Biochemist: What is the target, and where does the nanobody sit?

Structural biologist: It is a tautomerase cis-CaaD-like domain-containing protein from leotiomyceta, possibly just one domain. The site spans helices and loops, mixing hydrophobic and charged side chains. All structures and outcomes here are computed, with no experimental support.

Biochemist: The target sequence is: MPLWLIFHPDGTFEDDASKAAFSADITKYYTRIGLPAFYVVVNFIKMSENTVWVGGEKPKKPFIRITIDHIAVNLPNDDKIYRKAADGLDAVMKPHIDDKGYRSEFHVNETERRLWKIDGLHAPPFGSEEEKTWARDNRASPWEKSSL

The starting nanobody is: EVQLVESGGGLVQPGGSLTLSCAASGFTIDGRPMAWYRQAPGKKRELVAGIVEEYFTRYMDSVKGRFTISRDNAKNSVYLQMNSLRAEDTAVYYCATPSRSEEEEKRGYVDFNLWGQGTLVTVSS

Modelled complex:
Amino acid sequence: MPLWLIFHPDGTFEDDASKAAFSADITKYYTRIGLPAFYVVVNFIKMSENTVWVGGEKPKKPFIRITIDHIAVNLPNDDKIYRKAADGLDAVMKPHIDDKGYRSEFHVNETERRLWKIDGLHAPPFGSEEEKTWARDNRASPWEKSSL
Amino acid sequence: EVQLVESGGGLVQPGGSLTLSCAASGFTIDGRPMAWYRQAPGKKRELVAGIVEEYFTRYMDSVKGRFTISRDNAKNSVYLQMNSLRAEDTAVYYCATPSRSEEEEKRGYVDFNLWGQGTLVTVSS
């Protein structure tokens, strides 16, 4: 599970094409490291008029706020690695945010894997045959320890 | 001709450390997922660690906190630092990278099917 909560104002990400393009780029970013595509969940959350305030003021440009939860992917506790990872995430966002003239802020939470289930099942270990099966089929399926 | 060549294997005592190296030739590793596999006698090959870019790393549970995968794109090389070695870490270690398929990459089904001849690591008293 990478979960992306994309909080966006009216007038941004209004059509399916823009959502599909951004979601596809986000998904590709994670499938390159072998995470099954369906682990990647993207929610576009449209903000009502007058509900976005930054520094006590209404933004002059559309402001996109993104919260990212990582469960299946953790980073070593290293400043240089954290900066490179944030830069990599920023690069995924650039065509969909900066290039559209929007402003943005994001942050990443790393969360407890043991408190994670998909369709009532615990996810299989990294590199297991069961993880490969989930990726190939693009869905969760029972395995030996999936209900323990 | 594309090749992956592992080196750095040897005999080490339990609790010891070893650094494996993997040199690629005939292609650049930049932008490619890279991995280390191992195979003990009579066992199936298992994925030990994977890396994409310099920062996305994944480890099998039994090596987390003891092993570190890294890459140096300028030297076209991948490394596995192995610390606190145990008898069960005895295996032939292989460096690997996938043949690329757009369909497989889109789903996260990564088949690490290009690999070297391996380097033997023996952890013994």

Numbering runs sequentially along each chain, without an antibody scheme. What does F to I at position 56, in CDR2, do?

Structural biologist: It is predicted to be tolerated, with no gain, so the start remains the incumbent, our best design so far. The ring rests against target I33, V73 and L75, while isoleucine meets Y29 and I33. One set of hydrophobic contacts seems to substitute for another.

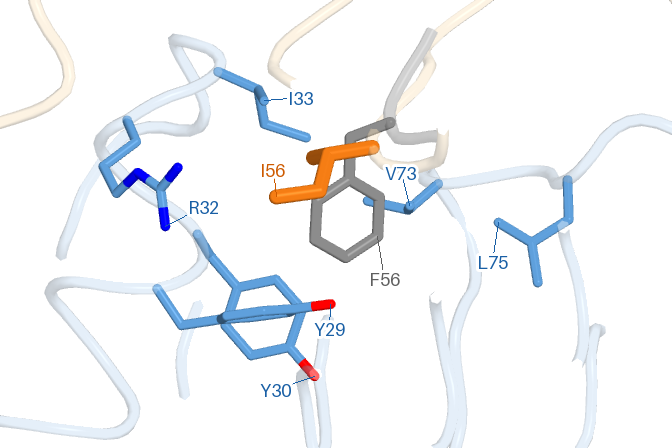
F to I at position 56 near target Y29, I33, V73 and L75, with the old side chain gray, the new orange and target residues blue. Each close-up shows one of several predicted models, with close polar atoms joined by dashes; a bond that most other predictions lack is treated as absent in the text.

Biochemist: What about P to L at position 33, in CDR1, with K to R at position 106, in CDR3?

Structural biologist: That design comes out far ahead in the prediction, and both mutations carry forward. Proline only grazes target R32, whereas leucine packs against target I33. Binder position 106 skims target T31 and A37 with either side chain. The added hydrophobic contact is a plausible explanation, but neither mutation appears alone.

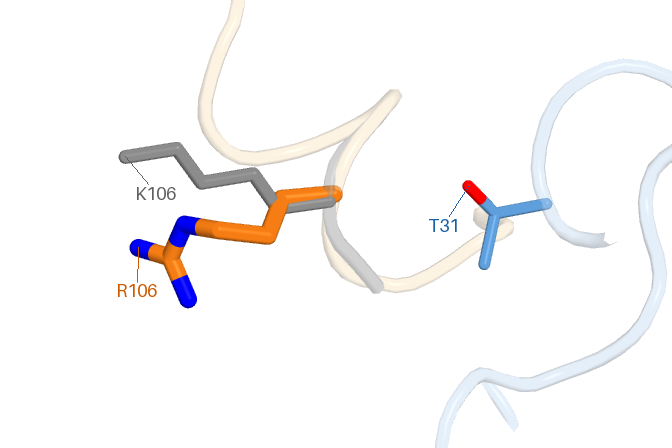
K to R at position 106, beside target T31.

Biochemist: And V to F at position 52, in CDR2?

Structural biologist: It is expected to reduce affinity. Both residues lie against target R32 and I33. Elsewhere, binder V110 gains contact with target G34, but binder F56 leaves target Y30, and binder R58 loses its salt bridge to target E131. The larger ring may nudge its neighbours out of place.

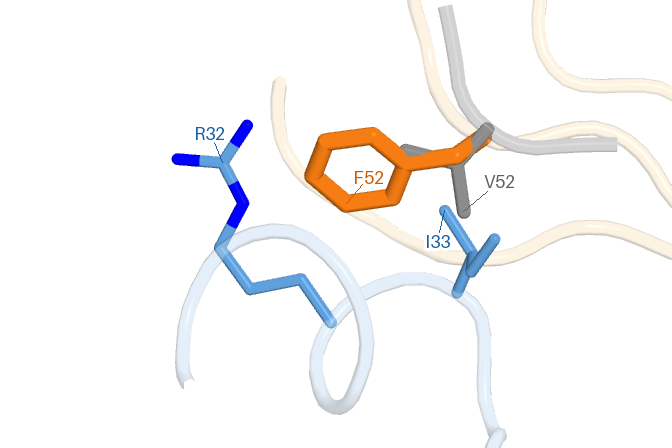
V to F at position 52, with target R32 and I33.

Biochemist: In CDR3, how do R to W at position 107 and G to W at position 108 fare?

Structural biologist: Together they are predicted to be severely damaging. Binder R107 forms a backbone-to-backbone hydrogen bond with target A37, bonds to the backbone of R136 and rests on N138. Tryptophan there lies on target T31 and R32 instead. Binder W108 meets target G34, while binder Y109 and D111 both let go of target K132. Two bulky rings probably keep the loop from seating as before.

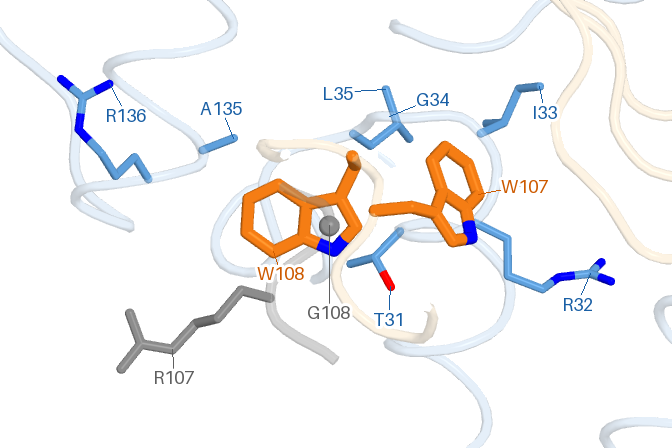
R to W at position 107 and G to W at position 108 near target T31, R32 and G34, with the old binder laid onto the new pose.

Biochemist: Take L to D at position 33 with E to Q at position 53, in CDR2.

Structural biologist: This comes out far behind the incumbent, and the prediction cannot place the nanobody reliably. Binder L33 normally covers target I33, and binder E53 forms a salt bridge with target R32. Putting a charge beside a hydrophobic residue and neutralising half an ion pair could each be costly.

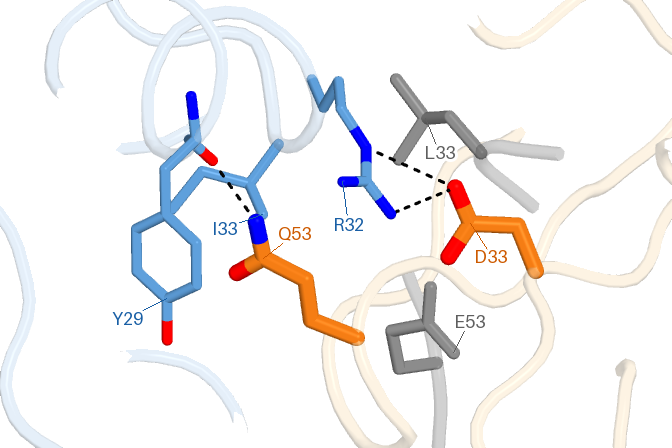
L to D at position 33 and E to Q at position 53, with target Y29, R32 and I33.

Biochemist: What happens with G to L at position 108 alone?

Structural biologist: It is predicted to diminish binding sharply. Glycine sits lightly against target T31, G34, L35, P36 and A135. Leucine packs against G34, but two backbone hydrogen bonds disappear: binder E105 to target T31, and binder R107 to target A37. Binder R58 also moves away from the like-charged target R113, evidently without compensating. Having no side chain probably lets the loop approach closely enough to form those bonds.

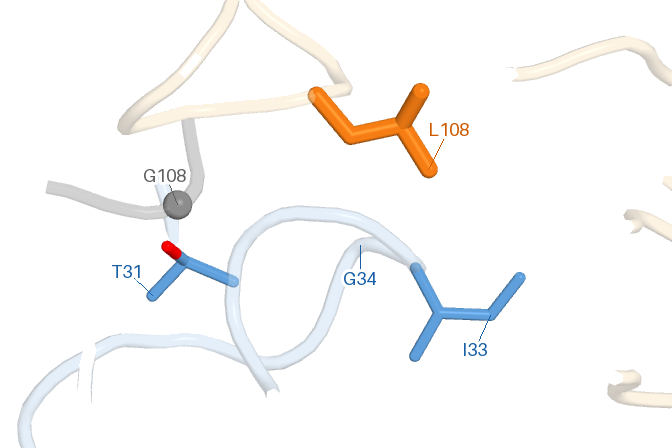
G to L at position 108 near target T31, I33 and G34, with the old binder laid onto the new pose.

Biochemist: And G to Q at position 50, in CDR2?

Structural biologist: It comes out about level in the prediction, so the incumbent stays. Glycine hardly reaches target I33 and F126, whereas glutamine hydrogen-bonds to the I33 backbone and leans on F126. The cost of burying a flexible polar group may cancel those gains.

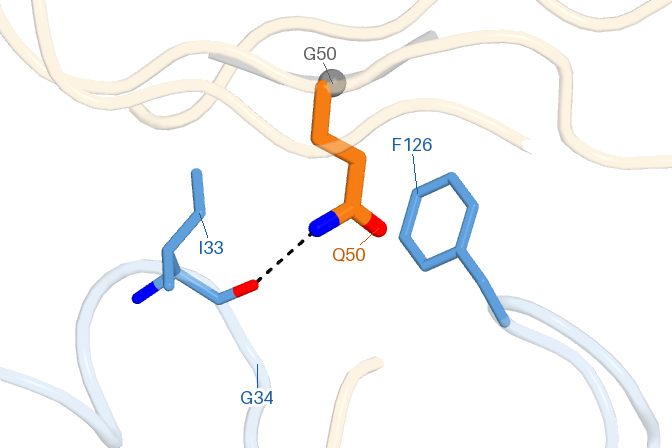
G to Q at position 50, with target I33, G34 and F126.

Biochemist: What of R to Y at position 107 plus G to K at position 108?

Structural biologist: The pair is expected to reduce affinity greatly. No dependable pose emerges, so there are no new contacts to read. Presumably it disturbs the hydrogen bonds from binder R107 to target A37 and R136 while crowding the space around the glycine.

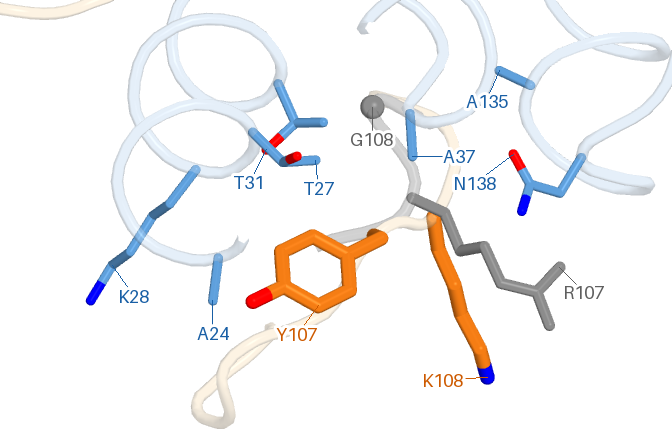
R to Y at position 107 and G to K at position 108, near target T31, A37, A135 and N138.

Biochemist: How about G to Y at position 50 with V to I at position 110, in CDR3?

Structural biologist: That design falls behind in the prediction. Tyrosine, like glutamine, bonds to the target I33 backbone and contacts F126, and isoleucine firms up valine's faint contact with target G34. However, framework residue L47 of the binder loses target G127, and binder F56 loses target Y30. Added bulk may displace existing packing, though either mutation could be responsible.

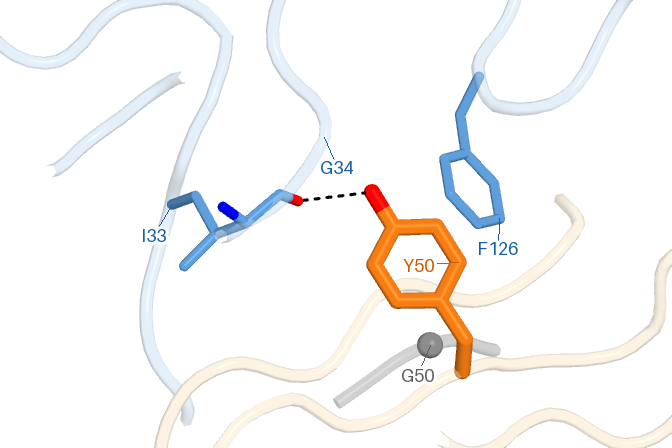
G to Y at position 50, with target I33, G34 and F126.

Biochemist: And Y to P at position 59, in CDR2, with G to V at position 108?

Structural biologist: They are predicted to be highly damaging, leaving the binding pose uncertain. Binder Y59 only brushes target P76 and F126, but proline removes a backbone hydrogen-bond donor and could distort the strand. Valine, meanwhile, puts a branched side chain where CDR3 runs close to the target.

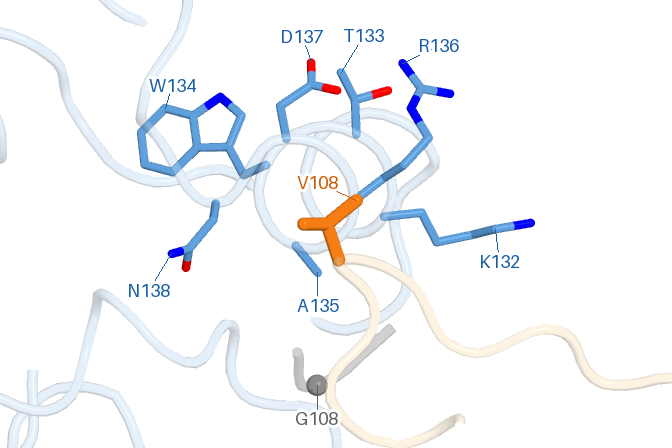
G to V at position 108 near target A135, R136 and N138, with the variant laid onto the earlier design's pose.

Biochemist: What does E to D at position 54, in CDR2, do?

Structural biologist: It is expected to enhance affinity, and this design becomes the incumbent. Both acids pack against target K84 and form a salt bridge with it, while binder Y55 gives up a contact with target I81. The contacts do not explain the gain, though a shorter side chain might hold the ion pair with less loss of freedom.

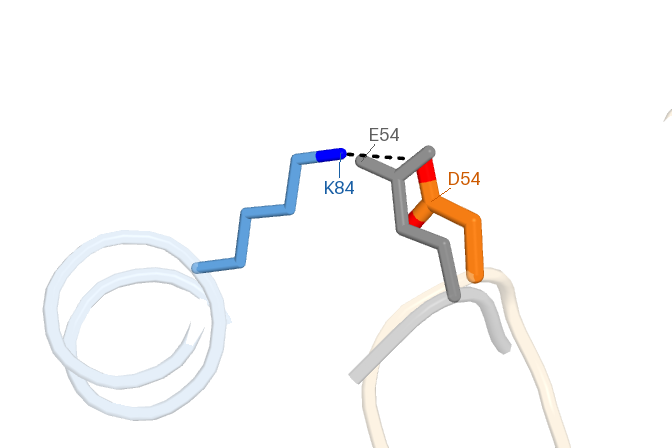
E to D at position 54, beside target K84.

Biochemist: Then D to W at position 54?

Structural biologist: Binding is predicted to diminish greatly. Tryptophan lies along target K80 and K84 but cannot form the salt bridge. That suggests charge pairing matters more here than contact area.

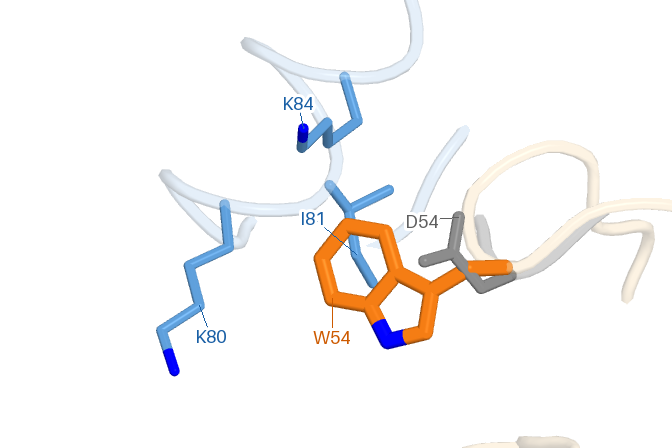
D to W at position 54, with target K80, I81 and K84.

Biochemist: Still in CDR2, what about E to L at position 53 and R to M at position 58?

Structural biologist: The prediction puts that design far behind. Leucine loses the salt bridge to target R32 and finds no stable partner. Binder R58 lies across target I33, L35 and F126 and pairs with E131, whereas methionine keeps only F126. Binder L33, V52 and D54 also lose packing, although Y109 and V110 gain some. Removing two salt bridges is a likely cause, but their shares cannot be separated.

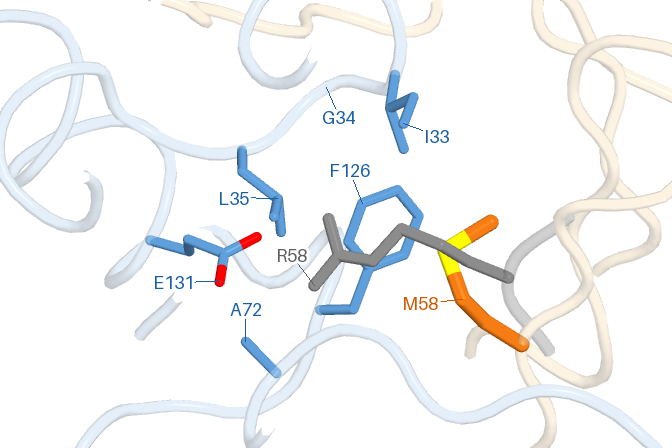
R to M at position 58, with target I33, L35, F126 and E131.

Biochemist: And R to L at position 58 with G to L at position 108?

Structural biologist: This is expected to reduce affinity steeply, and no trustworthy arrangement results. Leucine at binder position 58 cannot pair with target E131. Still, the mutation at 108 is very unfavourable by itself, so this says little about 58.

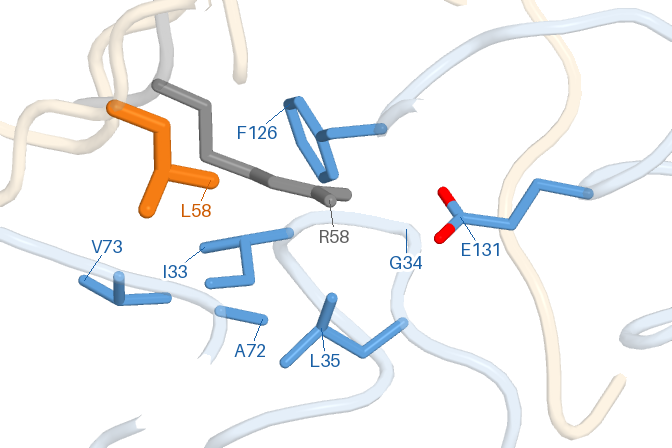
R to L at position 58, with target I33, L35, F126 and E131.

Biochemist: Suppose D to W at position 54 comes with F to I at position 56.

Structural biologist: That is predicted to be damaging. Tryptophan gives up the bridge to target K84 and makes no lasting contact. Isoleucine keeps target Y29 and I33 but drops Y30 and V73. Binder Y55 trades target A85 and its hydrogen bond to Y29 for contact with G88, and binder Y59 reaches target P76. The setback is milder than with tryptophan alone, for reasons the contacts leave unclear.

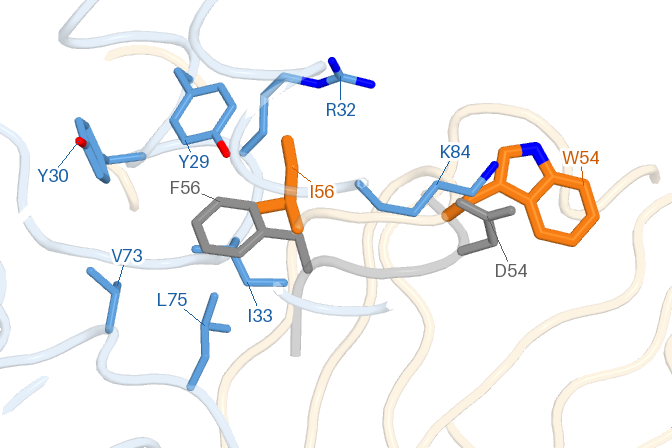
D to W at position 54 and F to I at position 56, near target Y29, Y30, I33, V73 and K84.

Biochemist: What about I to Y at position 51, in CDR2, with G to A at position 108?

Structural biologist: It comes out far behind in the prediction. Either residue at binder position 51 scarcely meets target I33. Alanine settles against target T31, P36 and A37, yet CDR2 loosens: E53 loses its bridge to target R32, D54 its packing against target K84, and Y55 its hydrogen bond to target Y29. Even a methyl group may shift the nanobody, or tyrosine may reshape CDR2.

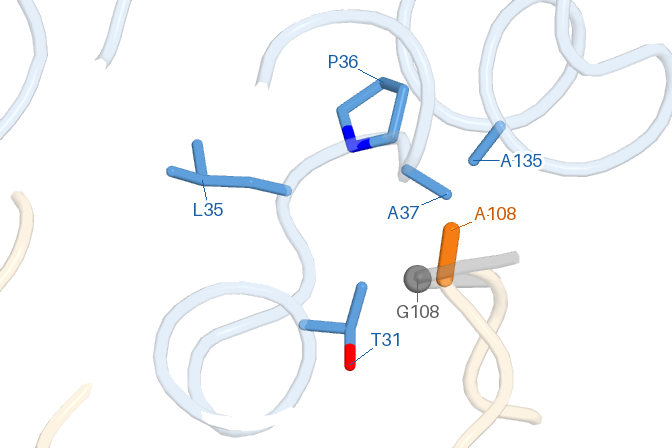
G to A at position 108, with target T31, P36 and A37.

Biochemist: Which design ranks highest overall?

Structural biologist: The one combining P to L at position 33, K to R at position 106 and E to D at position 54. It comes out far ahead of the start, with a confidently predicted interface. Its sequence is: EVQLVESGGGLVQPGGSLTLSCAASGFTIDGRLMAWYRQAPGKKRELVAGIVEDYFTRYMDSVKGRFTISRDNAKNSVYLQMNSLRAEDTAVYYCATPSRSEEEERRGYVDFNLWGQGTLVTVSS

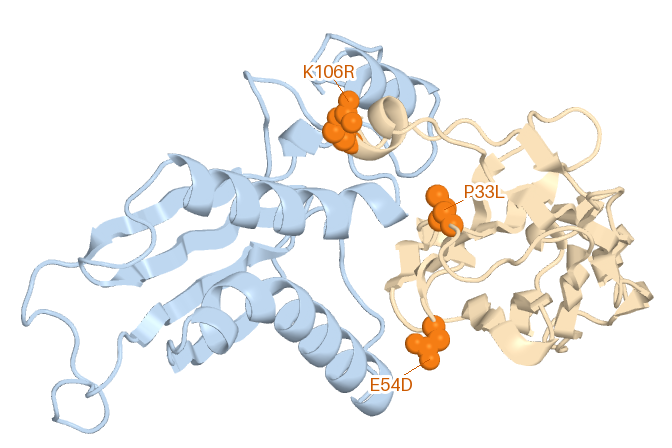
The whole final complex, with the target pale blue, the binder pale orange and side chains that differ from the start as orange spheres.

Biochemist: So what does this target want from a binder?

Structural biologist: The predictions favour hydrophobic cover for target I33 from binder L33, V52 and F56, with isoleucine tolerated at 56, while binder L47 covers target F126. Around that they favour complementary charges: binder E53 with target R32, R58 with target E131, D111 with target K132, and an acid at 54, preferably aspartate, with target K84. Binder Y55 adds a hydrogen bond to target Y29.

In CDR3, they favour glycine at 108, apparently so that binder E105 and R107 can hydrogen-bond to the target. They disfavour side chains at 108, a bulky ring at 52, and trading salt bridges for hydrophobic surface. Extra contacts, as at binder position 50, need not improve predicted binding.